# Designing a nanobody against a Dendrothele bispora hydrophobin

The target is a hydrophobin from the fungus Dendrothele bispora: MFNRLSTLVATIALAMAVAKAQCATGSVAECCDTTIDVTTPADPFVEIILRLLGIPASTATGSVGIDCQPGSDCGDPLCCTTAATVNIPILGGLTPVAAGCVPA

The starting binder is a nanobody (VHH): QVQLVESGGGLVQAGGSLRLSCAASGSVSRILLRGWYRQAPGKQRELVAAINRDGGTEYADSVKGRFTLSRDNAKNTVYLQMNSLKPEDTAVYYCNVILNRRYWGQGTQVTVSS

Folding the sequences together gives this model.
């Protein structure tokens, strides 16, 4: 049972393992244009995003991703516990974000 | 690391104009937000103007219509054109960017004499 990637693009450099990005149960793979650290205390901009996601800043860990999409085909794939599209006016409106992100 | 270099501050009479510049260098592959904050003596630092990754701008109410934020992406530089300056605009102006965290410039003094 082999996926179509292995239809043998004989050129091996493409033998990238299909399961390269692995996320723990309860996390999803995300690729985000921007990743912002969650510090203690959190930057006010980060706190706004966490609140929109329903995550108390006191429990937040990892990082927050901005302009995210599902997947792991990117330079810095992430595993994130929450992902949603939220309204962030200073960024121009509806923005796909993620939280609880760690490197994949 | 990101370095921010501010320039353009100084002393100006009320009603005058100044143009501040903030050039970013270092690991600046994608900046989410860029902007200017100011802090007057004895006051908290406050947002003046910000520009997002798509070029959208936001201004503090106290500066709308007088200040204009623009950018030159080729130079990784933002500009704050400050017109119709008032003594109340006297402050240290700090540029900042948000990448993986917030980075600050060292500040440039703007003094508006009456």
């Amino acid at each position: 049972m082999f996926n179509r990637l292995s239809t043998l693009v004989a050129t091996i450099a493409l033998a990238m393992a299909v399961a390269k990005a692995q996320c723990a149960t309860g996390s999803v793979a995300e690729c985000c244009d921007t990743t912002i650290d969650v510090t203690t205390p959190a930057d006010p901009f980060v706190e706004i995003i966490l609140r929109l996601l329903g995550i108390p800043a006191s429990t937040a860990t990892g990082s927050v991703g901005i302009d995210c999409q599902p997947g792991s085909d990117c330079g810095d794939p992430l595993c994130c516990t929450t992902a949603a599209t939220v309204n962030i006016p200073i960024l121009g409106g509806l923005t796909p974000v993620a939280a609880g992100c760690v490197p994949a | 690391q990101v370095q921010l270099v501010e320039s353009g501050g100084g002393l100006v009479q009320a009603g005058g104009s100044l143009r501040l510049s903030c050039a970013a260098s270092g690991s600046v592959s994608r900046i989410l937000l860029r902007g200017w904050y100011r802090q007057a003596p004895g006051k908290q630092r406050e947002l003046v103007a910000a520009i997002n990754r798509d070029g959208g701008t936001e201004y503090a109410d106290s500066v709308k219509g007088r200040f204009t934020l623009s950018r030159d992406n080729a130079k990784n530089t933002v500009y704050l054109q400050m017109n119709s300056l008032k003594p109340e605009d006297t402050a240290v102006y700090y540029c900042n960017v948000i990448l993986n965290r917030r980075y600050w410039g060292q500040g440039t003094q703007v003094t508006v004499s009456s």

All structures and binding effects here are computed, and none has been tested by experiment. Numbering runs sequentially along each chain, without an antibody scheme, and residues belong to the binder unless marked as the target's.

The site combines hydrophobic side chains, including target I36, F45, I66, I90 and L91, with acidic ones, including target D37, D43 and D67. At the start, L32 and L33 of CDR1 and I98 of CDR3 cover much of the hydrophobic surface, while A50, N52 and E58 of CDR2 gather around target I90. Binder R53, R101 and R102 form salt bridges to target D67, D37 and D43, respectively.

## 1. D54Y and R102Q

D54 in CDR2 has no consistent partner, while R102 in CDR3 lies against target D43 and pairs with its charge. Together, D54Y and R102Q are predicted to boost binding, and this candidate becomes the running best.

Q102 hydrogen-bonds to target D43 and rests on target I36, while Y54 only grazes target L91 and G92. The nanobody also shifts: framework Y37 reaches target P44, L99 gains a backbone hydrogen bond to target T34, and L32 leaves target F45. N100 moves its backbone pairing from target D37 to T35. The gain may come from this new seating, and neither mutation can be credited alone.

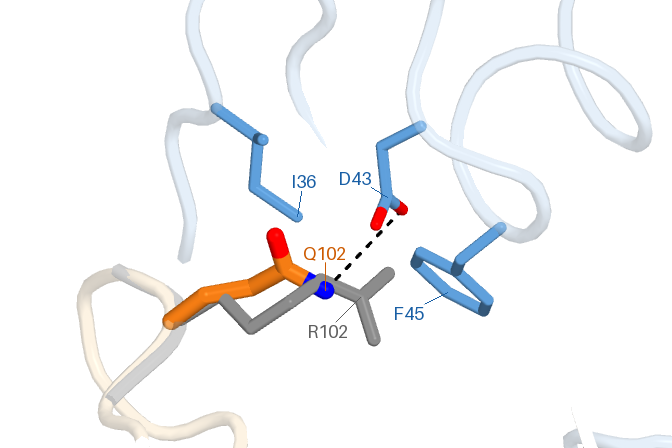
R102Q beside target I36, D43 and F45, with the old binder laid onto the new pose, the old side chain gray, the new one orange and target residues blue. Throughout, dashed lines are the polar contacts of just the one model drawn; the description keeps to bonds found in a majority of the models.

## 2. N52F

N52F puts an aromatic ring where a CDR2 asparagine touches target L91 and hydrogen-bonds to the backbone of target I90. The candidate ranks lower than the running best and is dropped.

F52 contacts target F45, I90 and L91, but L33 loses those same partners. The ring seems to displace an existing hydrophobic contact while sacrificing a hydrogen bond.

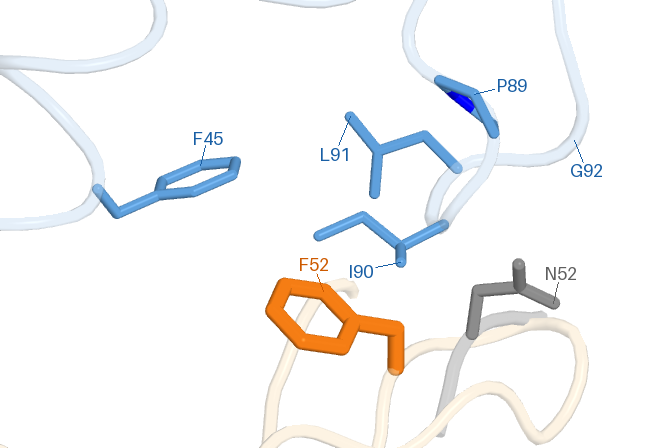
N52F with target F45, I90 and L91.

## 3. L32D and I98V

L32 sits against target T34, I66 and L91, and I98 against target I36 and F45. With L32D and I98V, predicted affinity decreases sharply, so the running best stands.

D32 finds no lasting partner, and the shorter V98 only brushes target T34 and I36. I31 picks up target I66 and D67, but CDR2 loses contacts, including the R53 salt bridge. A negative charge near target D67 and thinner hydrophobic cover could both contribute.

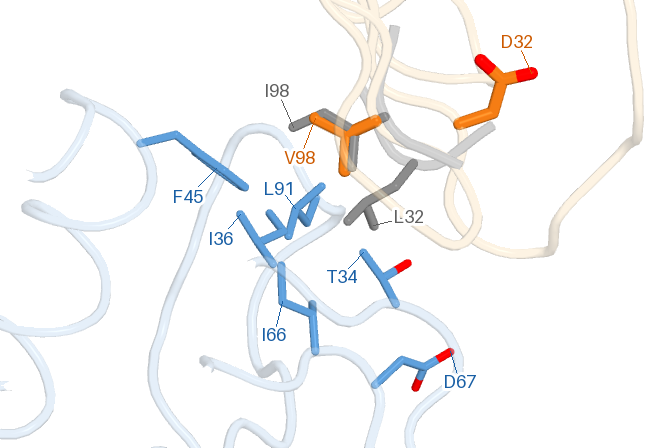
L32D and I98V among target T34, I36, F45, I66, D67 and L91.

## 4. L33F and L99I

L33F enlarges a CDR1 side chain that meets target F45, I90 and L91. L99I alters a CDR3 residue with a backbone hydrogen bond to target T34. The pair is expected to reduce affinity greatly and is discarded.

I99 keeps the backbone bond. F33 retains target F45 and I90 but loses target L91, while A50 leaves target I90 and Y54 settles onto target G92. The ring may fit poorly beside CDR2, though a cost from isoleucine cannot be excluded.

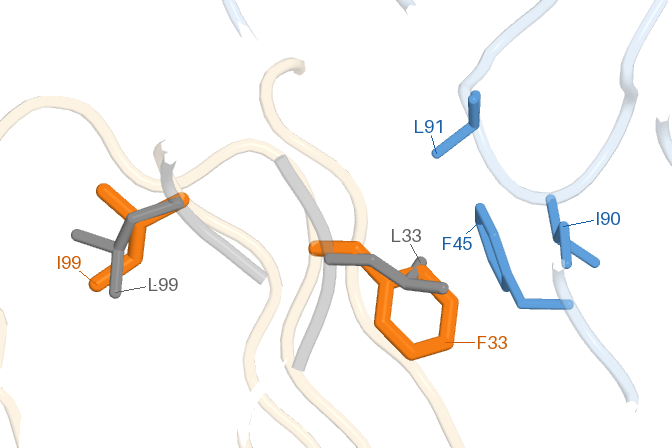
L33F and L99I, shown with target F45, I90 and L91.

## 5. L32F and L99I

L32F replaces the leucine touching target T34, I66 and L91, and L99I again changes the residue bonded through its backbone to target T34. This candidate ranks far lower, and neither mutation is kept.

The nanobody cannot be placed reliably, so its new contacts are unknown. Phenylalanine may be too bulky at 32, but L99I, shared with candidate 4, is also suspect.

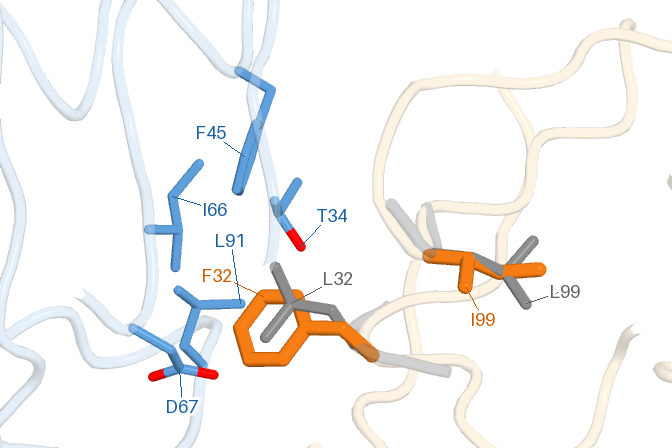
L32F and L99I laid onto the earlier design's pose, near target T34, I66 and L91.

## 6. E58Q and I98N

E58Q removes the charge from a CDR2 residue resting on target I90, while I98N makes the contact with target I36 and F45 polar. The combination is predicted to diminish binding severely and is set aside.

No dependable binding arrangement emerges. An amide is costly to bury without hydrogen-bond partners, which makes I98N a plausible cause, although E58Q is not tested separately.

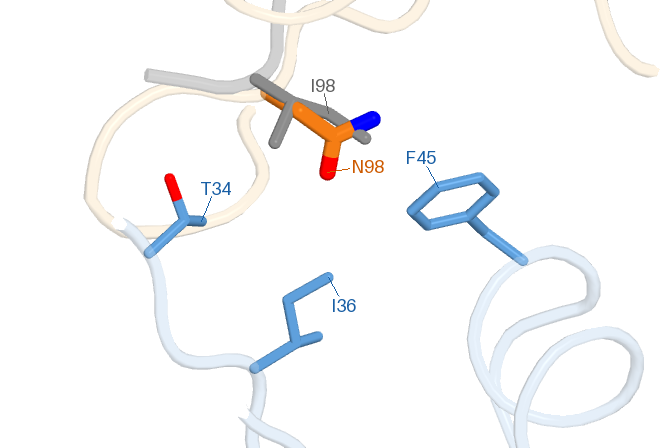
I98N with target T34, I36 and F45.

## 7. L32W and I98L

L32W brings a large ring to the position facing target T34, I66 and L91. I98L moves the branch point of the side chain on target I36 and F45. Predicted affinity decreases steeply, leaving the running best in place.

The modelled placement is too uncertain to interpret. Both replacements are hydrophobic, which suggests that shape matters at one or both positions.

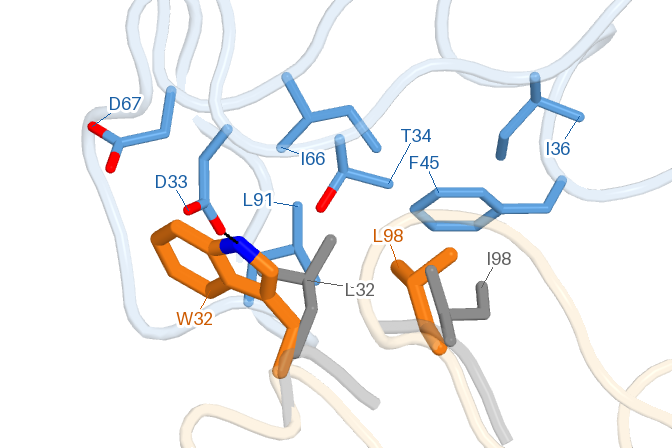
L32W and I98L with target T34, I36, F45, I66 and L91.

## 8. A50K and E58S

A50 and E58 both lean on target I90 from CDR2. A50K adds length and positive charge, and E58S takes away length and negative charge. The candidate ranks much lower and is not carried forward.

There is no trustworthy pose to inspect. Lysine may crowd target I90, or serine may be too short to reach it.

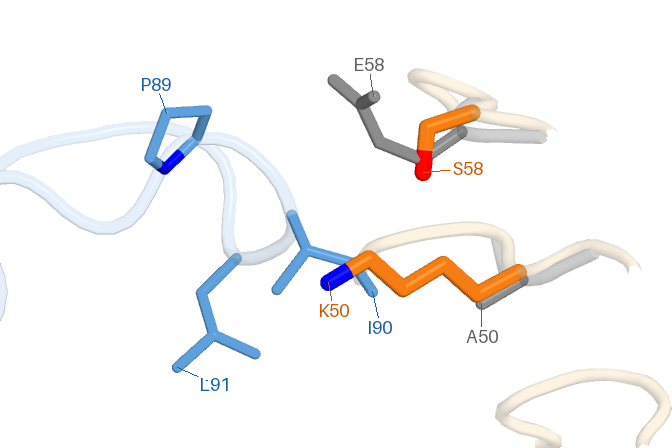
A50K and E58S laid onto the earlier design's pose, beside target P89, I90 and L91.

## 9. R53Q

R53Q neutralizes the CDR2 arginine that forms a salt bridge with target D67. The mutation is expected to reduce affinity, so arginine stays.

Q53 holds no stable contact, and L32 slips off target T34. Since this is a single mutation, it points fairly directly to the value of a long, positive side chain here.

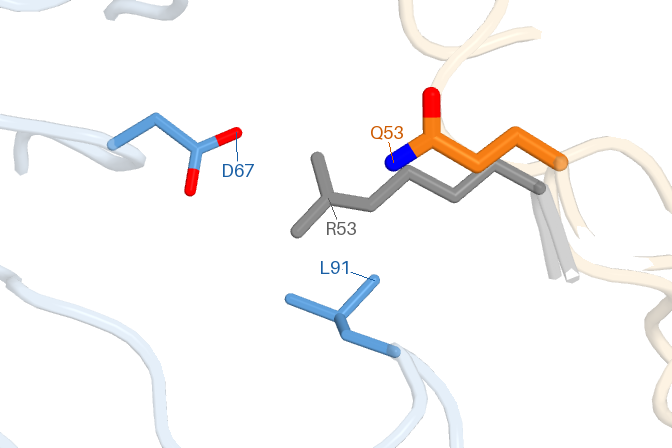
R53Q near target D67 and L91.

## 10. N52Q and R53P

N52Q lengthens the residue that bonds to the target I90 backbone and touches target L91, while R53P replaces the partner of target D67. Together they are predicted to diminish binding strongly, and both are dropped.

Q52 contacts target I90 and L91, with its hydrogen bond now going to the latter's backbone. P53 has no regular partner, and L32 again leaves target T34. The missing salt bridge probably hurts as before, and proline's rigidity or the longer amide may add to the loss.

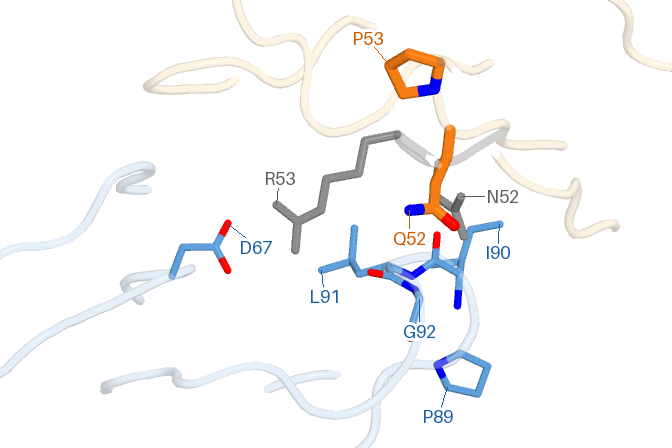
N52Q and R53P with target D67, I90 and L91.

## 11. R101E

In the running best, R101 of CDR3 only skims target T34 and T35. Reversing its charge with R101E gives a candidate that ranks lower, and R101 is retained.

E101 skims the same residues, so direct contacts do not explain the result. Longer-range repulsion from the acidic site is one possibility.

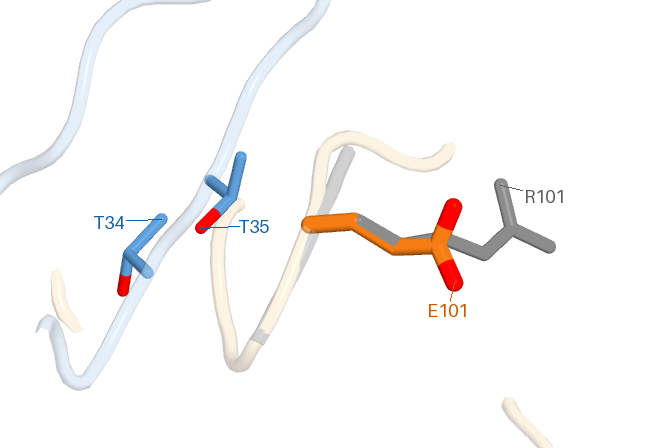
R101E alongside target T34 and T35.

## 12. I98L and N100V

I98L reshapes the side chain on target I36 and F45, and N100V changes the CDR3 residue paired backbone to backbone with target T35. Predicted affinity decreases greatly, and the running best is unchanged.

V100 preserves the pairing. L98 keeps the old partners and adds target T34, while L32 loses target T34 and I66. Leucine at 98 may intrude on position 32, though valine could carry its own penalty.

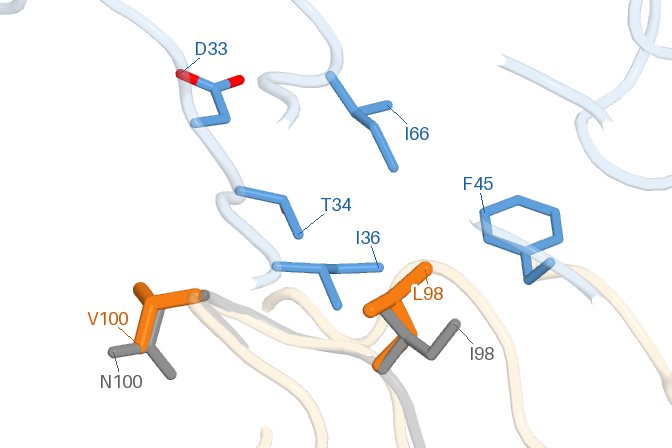
I98L and N100V with target T34, I36, F45 and I66.

## 13. Y54T and I98F

Y54T shrinks a residue in light contact with target L91 and G92, and I98F enlarges the one covering target I36 and F45. The pair ranks far lower and is rejected.

No reliable complex is predicted. A poor fit of the ring at 98 would agree with earlier candidates, but the loss of Y54 may matter too.

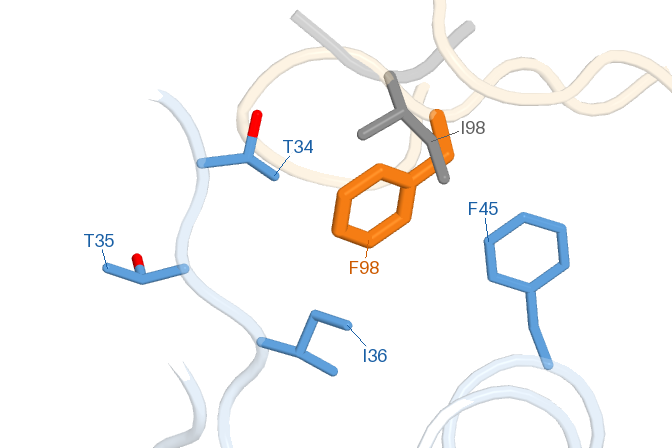
I98F beside target T34, T35, I36 and F45.

## 14. I98L and L99G

I98L returns at the contact with target I36 and F45, now with L99G, which strips the side chain from the residue bonded to target T34. This is expected to reduce affinity substantially, so neither is adopted.

G99 keeps the backbone bond, and L98 again adds target T34. R30 gains target D33, but L32 loses target T34 and L91. The repeated disturbance of L32 supports crowding by L98, while glycine may also loosen the loop.

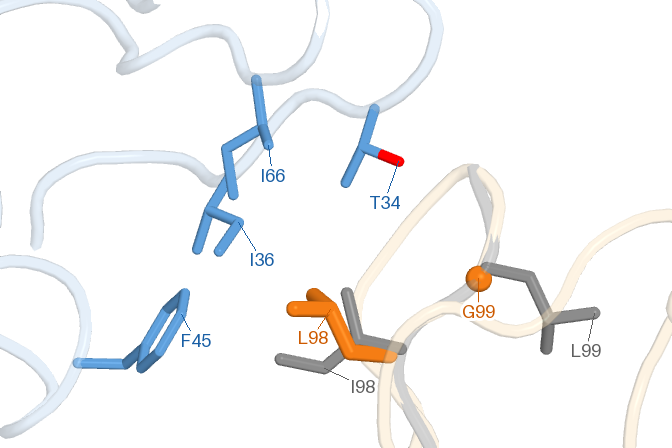
I98L and L99G with target T34, I36, F45 and I66.

## 15. L32K

L32K puts a flexible, positive side chain in place of the leucine on target T34, I66 and L91. Predicted affinity increases, and the mutation joins the running best.

K32 forms salt bridges with target D33 and D67, and framework Q44 comes to touch target P41. Position 32 lies within reach of both hydrophobic and acidic residues, and pairing with the acids appears to be worth more than leucine's packing. That also fits the poor showing of the candidate carrying aspartate here.

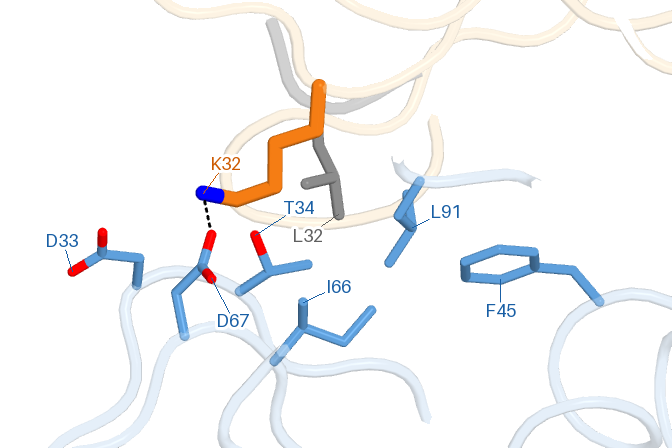
L32K among target D33, T34, I66, D67 and L91.

## 16. K32R

K32R keeps the positive charge that bridges target D33 and D67 but spreads it over a larger group. The candidate ranks much lower, so lysine remains.

R32 keeps target D67 but loses target D33, instead lying against target L91 and bonding to its backbone. N52 loses its own contact with target L91. Charge alone seems insufficient: lysine's compact tip probably fits between the acids better.

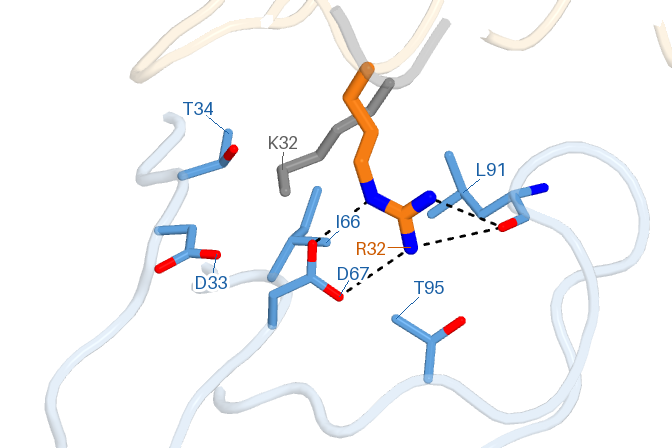
K32R with target D33, D67 and L91.

## 17. N100G

N100G removes the side chain from the residue whose backbone pairs with target T35. It is predicted to diminish binding sharply and is not kept.

The backbone bond survives, and K32 even gains packing against target D33, so the contacts leave the loss unexplained. Glycine's flexibility may make CDR3 harder to hold in its binding shape.

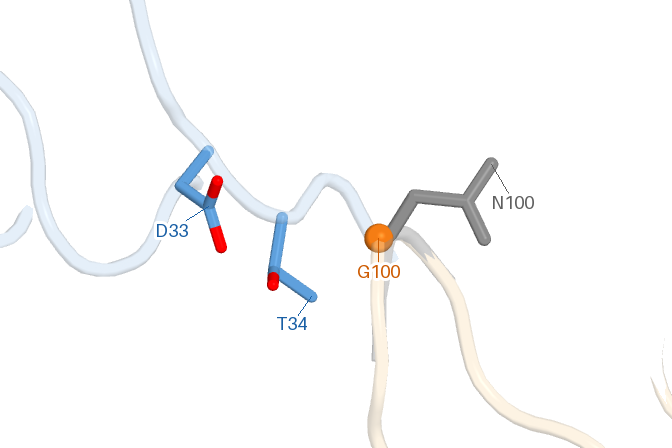
N100G with target D33 and T34.

## 18. L33S and L99K

L33S puts a small polar residue where leucine meets target F45, I90 and L91. L99K adds positive charge at the backbone link to target T34. The pair is expected to enhance affinity, and both enter the running best.

S33 hydrogen-bonds to the target I90 backbone. N52 moves its bond from there to the backbone of target P89 and now packs against target I90. K99 keeps its link, framework R45 meets target P44, and Q44 leaves target P41. Serine may allow a better hydrogen-bond arrangement, and lysine may complement the acidic surface, but their contributions cannot be separated.

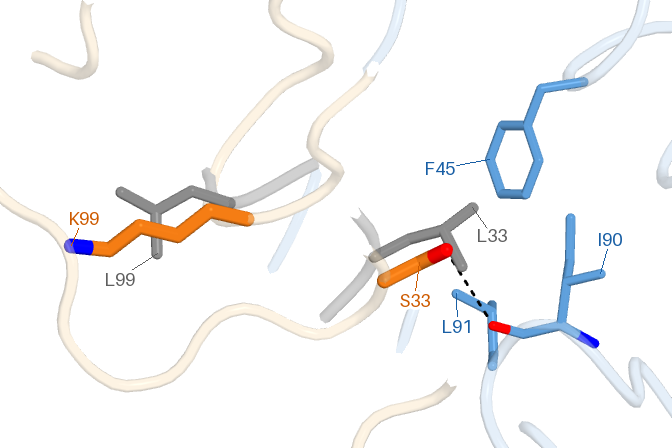
L33S and L99K, shown with target F45, I90 and L91.

## 19. I98Y

I98 now rests on target F45 and L91, and I98Y swaps it for a hydroxyl-bearing ring. Predicted affinity decreases greatly, so isoleucine stays.

Y98 contacts target T34, F45, I66 and L91 and hydrogen-bonds to target T34 and D67. However, N100 trades its backbone pairing with target T35 for a bond to target T34. The ring may push CDR3 out of alignment, a cost that added contacts need not repay.

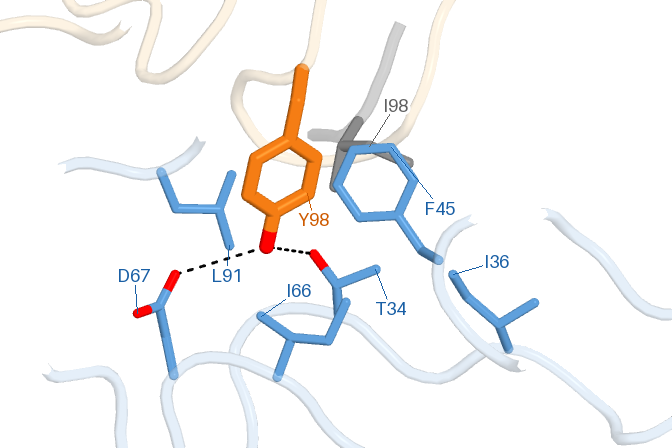
I98Y among target T34, F45, I66, D67 and L91.

## What this target wants from a binder

The overall best is candidate 18: QVQLVESGGGLVQAGGSLRLSCAASGSVSRIKSRGWYRQAPGKQRELVAAINRYGGTEYADSVKGRFTLSRDNAKNTVYLQMNSLKPEDTAVYYCNVIKNRQYWGQGTQVTVSS

It carries L32K, L33S, D54Y, L99K and R102Q, ranks far higher than the starting design, and has a confidently predicted interface.

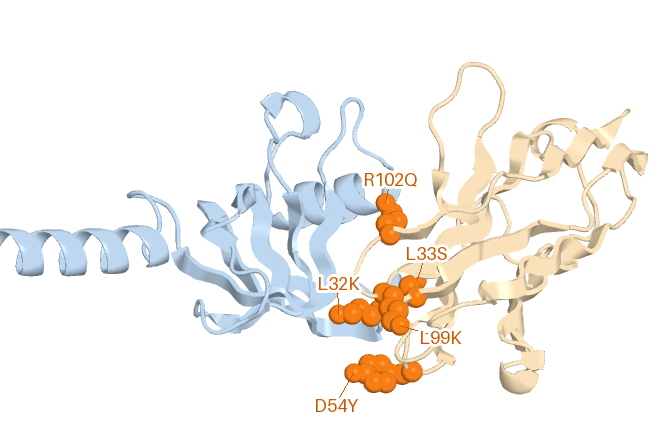
The final complex, with the target pale blue, the binder pale orange and side chains that differ from the start as orange spheres.

The predictions favor well-placed positive charge opposite the acids: lysine at 32 for target D33 and D67, and arginine at 53 for target D67. Arginine is also preferred to glutamate at 101, despite little direct contact.

Around target P89 to G92, they favor small polar residues that bond to the backbone, S33 and N52, supported by packing from A50, Y54 and E58. The evidence for S33 comes jointly with K99, and that for Y54 jointly with Q102.

In CDR3, they favor isoleucine at 98 against target F45 and L91. Every candidate replacing it ranks far lower, although only tyrosine is tested alone. K99 and N100 hold target T34 and T35 through backbone bonds, and Q102 combines packing on target I36 and F45 with a hydrogen bond to target D43. Framework Y37 and R45 cover target P44.

The predictions argue against aromatic rings at 32, 33, 52 or 98, added negative charge, loss of R53, and glycine at 100. Even a swap as conservative as K32R is strongly disfavored, so a side chain's shape appears to matter here as well as its chemical class.